Substitutions in a minibinder against a flagellar protein

The binder covers a mostly helical surface of the target, a flagellar basal-body/hook protein C-terminal domain-containing protein. One stretch of this surface is rich in alanine and runs into a loop, while the other mixes leucines and a tyrosine with polar side chains.

Target sequence: MTSAISNALSGAQVQTKRVAASAHNVAAATVTVPSDAAEQEAGPLRVDPVSAVGGGARGQTRFLAPGYLPTYDPGDPQADAKGLVARPNVSLEQETVRQIEAQRAYEANLKVLQTGDAMLGSLLDHSS

The starting minibinder has 73 residues and meets this surface mainly through its first two helices.

Starting sequence: SSLRAIAIEVLQDLAEAVKANPGSPTIKQVFKNNVRFAKKIFEFEEDEGDDPETERLLEEELEAFLALAEKIQ

Co-folded model of the target and the binder:
């Protein structure tokens, strides 16, 4: 098949993984951890596109740095003696933008796939 | 494994966030947007080779999330 279709498949996969990482971060944003556990926790994720060998795209997952920020919340049962907890370094506004961008990029790859599928169907219809 | 399974994992994570934050219109909107996105994945994705039993379960989960999205306001 064409390399454009193959690149669109890998691109759609990357963008779906970006949406999944962002969904993980949104869910994690409501969870605090003890300040002494923050360095050991896996934390929020980021997926960056990278070039694949042979063309196309793939996602590379990495942890945010810093993954957690000290937050004053003395009412939290996990707060330390200073009233601090570790909160994920996640902005809901930024995650919303990232998801919309990734979803739109997925749709762009989908249009390439739909065009390629229509072209294959047209060729088969004319092959008589 | 499949992009349909990934889309369902997205909705599972976000549904938990909605339940934990019932007063957040932002989290509700993120969930609803991703239900719409999952529908596109299910409608347009090519065969990932999932067995019929797995595919049926994923479709049932999508329908449950569609129903949840209709109830949230």
């Amino acid at each position: 098949m064409t390399s454009a279709i193959s690149n669109a498949l890998s691109g759609a996969q990357v963008q779906t993984k970006r949406v999944a990482a962002s969904a993980h971060n949104v869910a994690a944003a409501t969870v605090t951890v003890p300040s002494d556990a923050a360095e050991q926790e896996a934390g929020p994720l980021r997926v960056d596109p990278v070039s694949a060998v042979g063309g196309g795209a793939r996602g590379q997952t990495r942890f945010l740095a810093p993954g957690y920020l000290p937050t004053y919340d003395p009412g939290d049962p996990q707060a330390d003696a200073k009233g601090l907890v570790a909160r994920p370094n996640v902005s809901l506004e930024q995650e919303t933008v990232r998801q919309i961008e990734a979803q739109r990029a997925y749709e762009a790859n989908l249009k390439v796939l739909q065009t390629g599928d229509a072209m294959l169907g047209s060729l088969l219809d004319h092959s008589s | 494994s499949s992009l349909r399974a990934i889309a369902i994992e997205v909705l599972q994570d976000l549904a938990e966030a909605v339940k934990a934050n019932p007063g957040s219109p932002t989290i509700k909107q993120v969930f609803k947007n991703n239900v719409r996105f999952a529908k596109k994945i299910f409608e347009f994705e090519e065969d990932e080779g999932d067995d019929p039993e797995t595919e049926r379960l994923l479709e049932e989960e999508l329908e449950a999330f569609l129903a949840l999205a209709e109830k949230i306001q």

Every structure and outcome here is computed, and none comes from a measurement. Each step is compared with the parent, the best design so far.

1. Q: Is predicted binding increased, decreased or unchanged by substituting binder valine 30 to phenylalanine? A: Decreased. Val30, in helix 2, only grazes target Thr96 and Gln99. The ring rests against both, plus target Val26 and Glu95, but binder Ile27 loses its contact with target Leu92. The extra bulk may disturb neighbouring packing, and the parent stays.

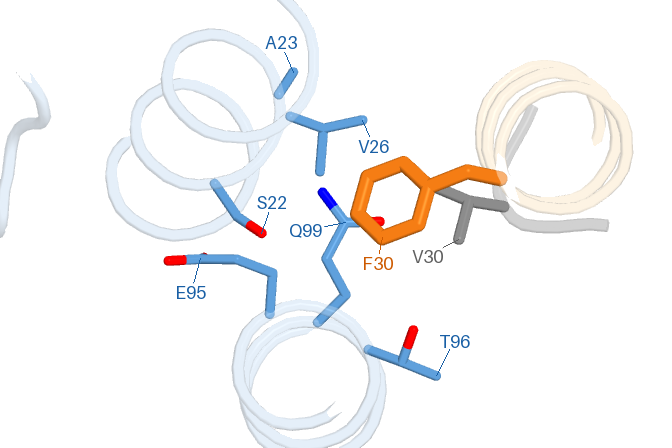
Valine 30 to phenylalanine, with the old side chain gray, the new one orange, and target residues including Val26, Glu95, Thr96 and Gln99 blue. Here and below, any dashes link polar atoms that lie close in one sampled model; some don't hold up in repeat predictions, and the text doesn't count them.

2. Q: Is it true that alanine 5 to glycine leaves predicted binding unaffected? A: No, it drops. Neither residue keeps contact with the target, so contacts do not explain this. Glycine's flexibility may destabilize helix 1, and Ala5 stays.

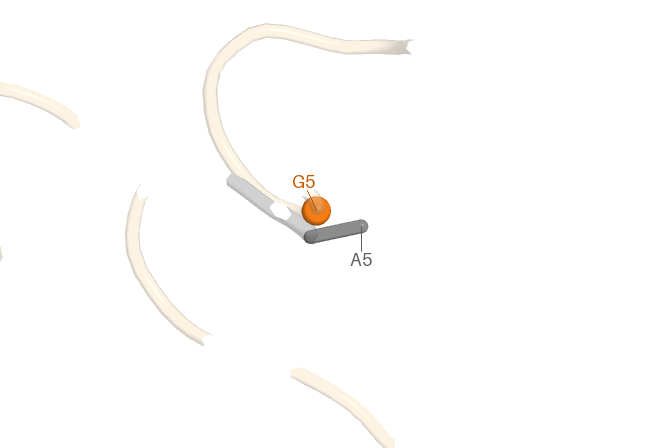
Alanine 5 to glycine, with no target residue close enough to draw.

3. Q: Gain, loss or no change from aspartate 13 to tyrosine, alanine 20 to arginine and asparagine 21 to glutamine? A: A predicted gain. In helix 1, Tyr13 lies against target Ala23 and His24, which aspartate only brushes. Unlike alanine, Arg20 reaches the target, hydrogen bonding to Thr30 and the Ala27 backbone and touching Val31. Loop residue Gln21 keeps asparagine's contact with target Thr30. The added contacts plausibly help, but no single substitution can take the credit. All three enter the parent.

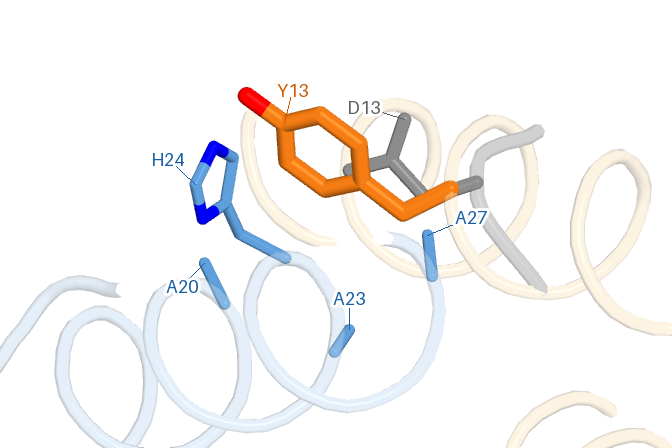
Aspartate 13 to tyrosine, beside target Ala20, Ala23, His24 and Ala27.

4. Q: In short, what is the expected effect of leucine 14 to phenylalanine? A: It is expected to diminish binding greatly. Leu14, in helix 1, fits against target Ala23 and Val26. With phenylalanine, the binder cannot be placed reliably, suggesting too little room for a ring. Leu14 stays.

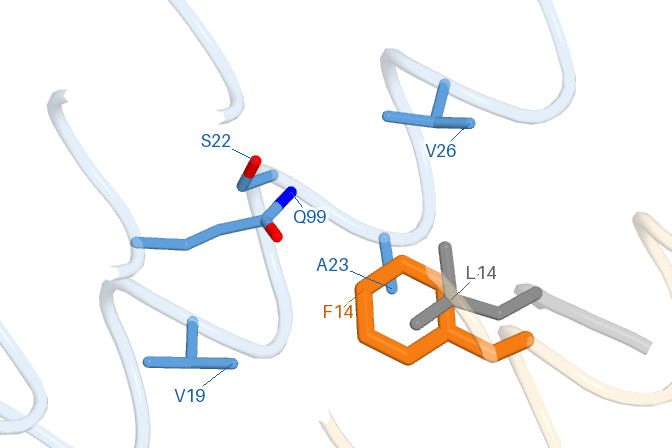
Leucine 14 to phenylalanine, near target Val19, Ala23 and Val26.

5. Q: Is predicted binding increased, decreased or unchanged by isoleucine 6 to phenylalanine, valine 10 to threonine and phenylalanine 37 to glutamine? A: Sharply decreased. In the parent's helix 1, Ile6 meets target Thr16, and Val10 covers target Val19, Ala20 and Ala23. Phe37, in helix 2, lies against target Val19, Gln103 and Tyr106. The variant has no dependable bound arrangement and is dropped. Making two hydrophobic contact residues polar may be responsible, though the effects cannot be separated.

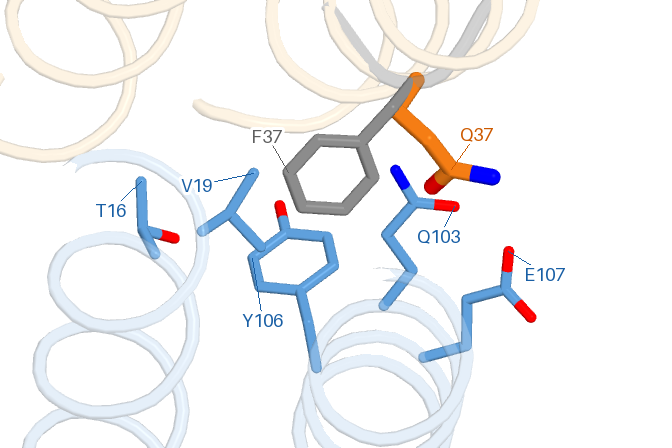
Phenylalanine 37 to glutamine, overlaid on the parent's pose near target Val19, Gln103 and Tyr106.

6. Q: Is it true that arginine 20 to histidine, asparagine 33 to glutamate and phenylalanine 44 to alanine leave predicted binding unaffected? A: No, it falls steeply. In the parent, Arg20 hydrogen bonds to target Ala27 and Thr30, Asn33 in helix 2 skims target Gln103, and loop residue Phe44 covers target Leu110, Leu113 and Gln114. The variant's placement is too uncertain to show which change matters. The parent stays.

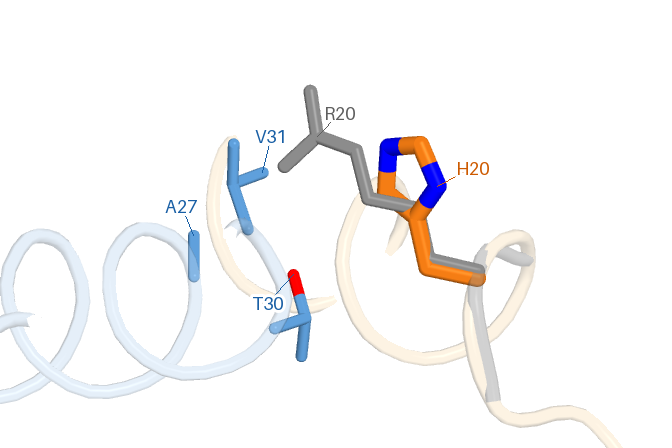
Arginine 20 to histidine, overlaid on the parent's pose near target Ala27, Thr30 and Val31.

7. Q: Gain, loss or no change from valine 30 to leucine? A: A predicted gain. Leucine turns valine's glancing contact into packing against target Val26 and Thr96, although binder Phe44 loses target Gln114. Given step 1, this site seems to suit more reach than valine offers, without a rigid ring's bulk. Leu30 is carried forward.

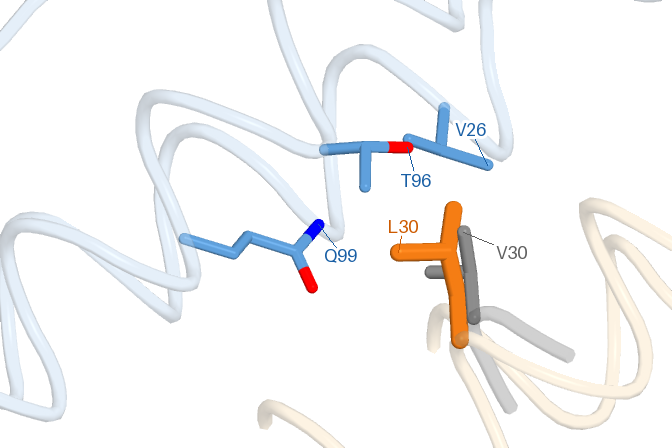
Valine 30 to leucine, beside target Val26, Thr96 and Gln99.

8. Q: Briefly, what is expected from leucine 3 to alanine, arginine 20 to valine and phenylalanine 44 to serine? A: Essentially no effect on predicted binding. In helix 1, Ala3 loses target Gln13 and only grazes Thr16. Val20 still touches target Thr30, and Ser44 keeps target Leu110 but loses Leu113. Elsewhere, binder Tyr13, Lys40 and Glu46 gain contacts while Ile6 and Ala17 lose some, so the changes may offset one another. None is kept.

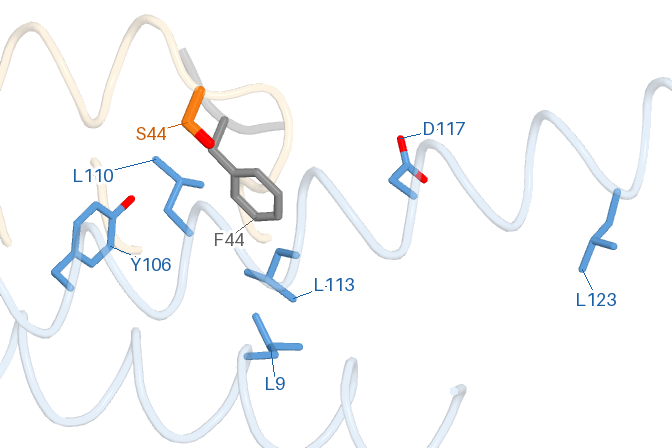
Phenylalanine 44 to serine, near target Tyr106, Leu110 and Leu113.

9. Q: Is predicted binding increased, decreased or unchanged by isoleucine 41 to valine? A: Essentially unchanged. Both residues reach from helix 2 to target Tyr106, so isoleucine's extra carbon appears dispensable. The parent stays.

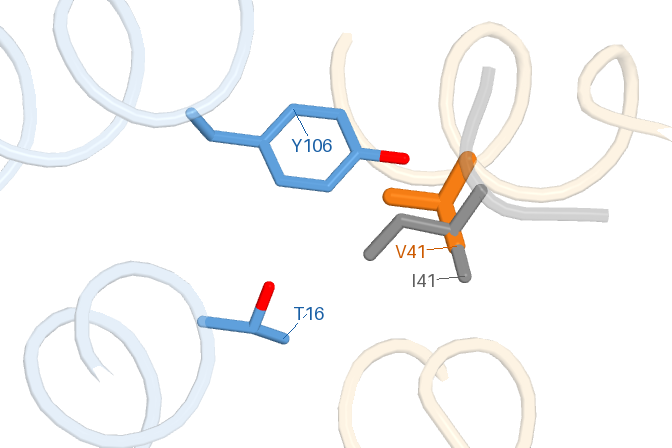
Isoleucine 41 to valine, beside target Thr16 and Tyr106.

10. Q: Is it true that glutamate 48 to threonine leaves predicted binding unaffected? A: Yes, essentially unaffected. This loop position has no lasting target contact with either residue. Binder Tyr13 picks up target Ala27 without evident benefit, and Glu48 stays.

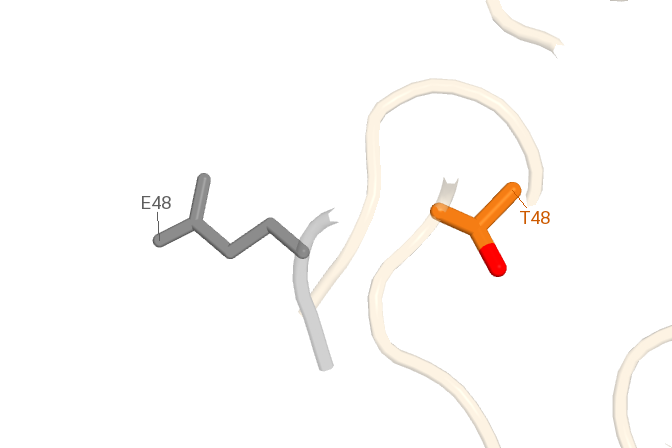
Glutamate 48 to threonine, with the parent overlaid on the new pose and no target residue close enough to draw.

11. Q: Gain, loss or no change from leucine 3 to methionine? A: No real change is predicted. Methionine keeps leucine's contacts with target Gln13 and Thr16 and adds Ala12. Binder Tyr13 gains target Ala27, while binder Ala17 loses target Val26 and Ala27. The trade appears even, and Leu3 stays.

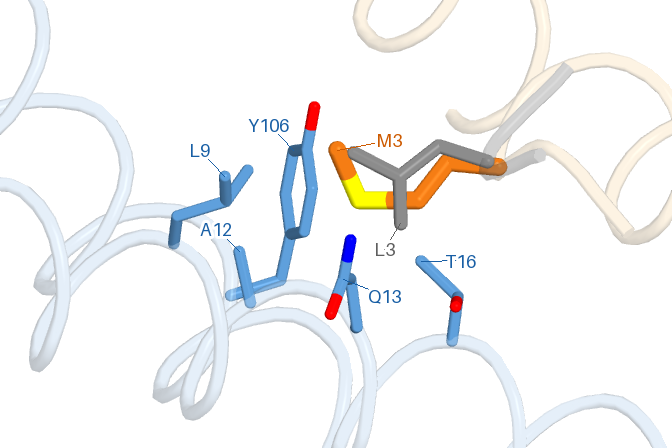
Leucine 3 to methionine, near target Ala12, Gln13 and Thr16.

12. Q: What is expected from arginine 20 to proline, isoleucine 41 to threonine and phenylalanine 44 to methionine? A: Binding is expected to diminish greatly. The parent residues touch target Thr30, Tyr106 and the Leu110/Leu113 pair, respectively, whereas the variant has no trustworthy placement. Proline may distort the end of helix 1, and threonine may weaken hydrophobic packing, but neither is tested alone. The parent stays.

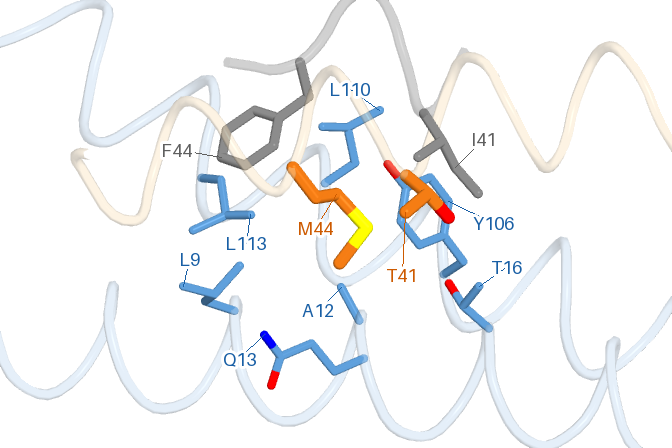
Phenylalanine 44 to methionine and isoleucine 41 to threonine, overlaid on the parent's pose near target Tyr106, Leu110 and Leu113.

13. Q: Is predicted binding increased, decreased or unchanged by glutamate 43 to aspartate? A: About unchanged. This helix 2 position keeps its charge, and neither residue steadily touches the target. Binder Phe44 regains target Gln114 to no clear advantage, so Glu43 stays.

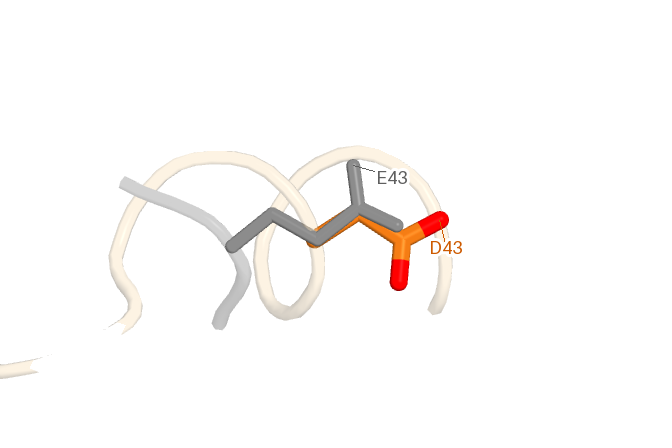
Glutamate 43 to aspartate, with no target residue near enough to show.

14. Q: Is it true that phenylalanine 44 to tyrosine leaves predicted binding unaffected? A: Yes, essentially. The ring still covers target Leu110 and Leu113, tyrosine adds a hydrogen bond to target Asp117, and binder Lys40 gains packing against target Glu107. The new bond may merely replace bonds to water. Phe44 stays.

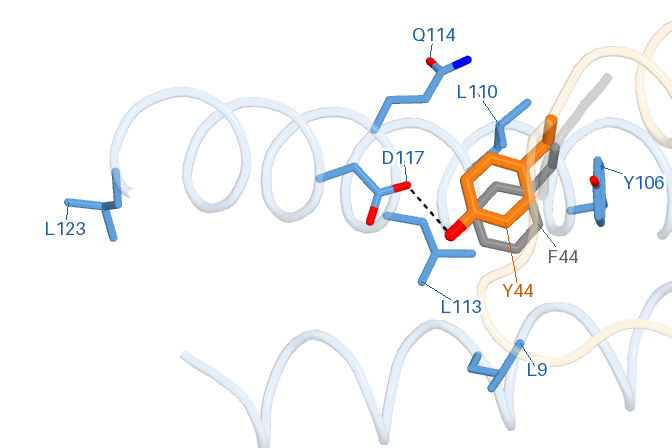
Phenylalanine 44 to tyrosine, near target Leu110, Leu113 and Asp117.

15. Q: Gain, loss or no change from isoleucine 6 to aspartate? A: A predicted gain. Ile6 simply rests against target Thr16 and Lys17, whereas aspartate hydrogen bonds to the threonine and forms a salt bridge with the lysine. A carboxylate seems the better match for this polar, positively charged patch. Asp6 enters the parent.

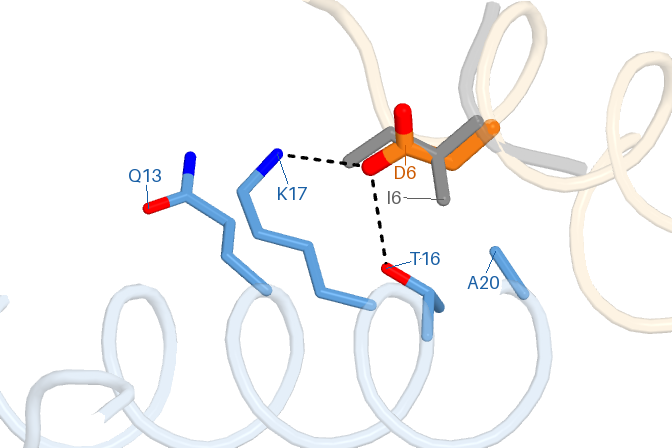
Isoleucine 6 to aspartate, beside target Gln13, Thr16, Lys17 and Ala20.

16. Q: Briefly, what is the expected effect of threonine 26 to tyrosine? A: It is expected to diminish binding. Thr26, in helix 2, lightly brushes target Leu92 and Thr96. Tyrosine lies against target Leu92 and Glu93 and hydrogen bonds to Thr96, so the contacts do not account for the loss. Thr26 stays.

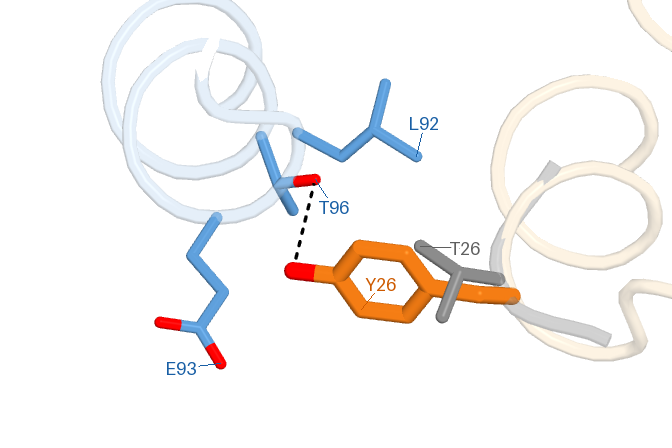
Threonine 26 to tyrosine, beside target Leu92, Glu93 and Thr96.

The best design comes from step 15 and carries Asp6, Tyr13, Arg20, Gln21 and Leu30. It is predicted to bind far better than the start, with a confidently modelled interface.

Final sequence: SSLRADAIEVLQYLAEAVKRQPGSPTIKQLFKNNVRFAKKIFEFEEDEGDDPETERLLEEELEAFLALAEKIQ

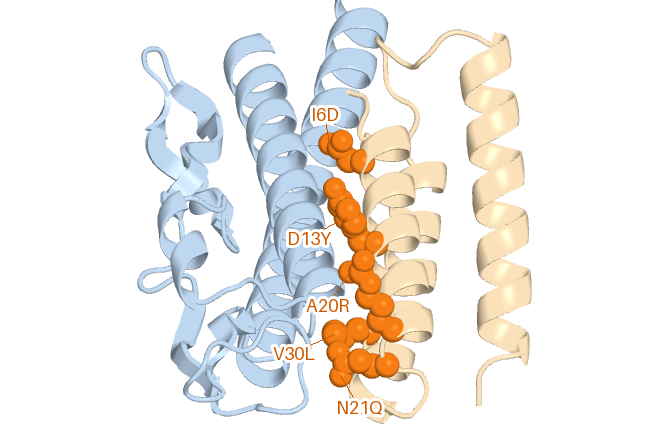
The final complex, with the target pale blue, the binder pale orange and side chains that differ from the start as orange spheres.

The predictions favor a hydrophobic centre: binder Val10 and Leu14 against the target's alanine-rich helix, Ile27 and Leu30 around target Val26, and Phe37 and Ile41 on target Tyr106. Size matters, with leucine preferred over phenylalanine at binder positions 14 and 30, and over valine at 30.

Around that centre they favor matched polar partners, notably Asp6 for target Thr16 and Lys17. Binder Tyr13, Arg20 and Gln21 help as a group, spanning target Ala23 to Thr30. Binder Asn34 hydrogen bonds to target Gln99 and Gln103, and Lys40 pairs with target Glu107, though neither is varied. Binder positions 3, 41, 43, 44 and 48 tolerate the single substitutions tried.

The predictions argue against glycine at binder position 5 and tyrosine at 26 and, less certainly, against polar residues at 10, 37 and 41 or proline at 20, which appear only in combinations. They favor a fit in size and chemistry over simply adding contacts.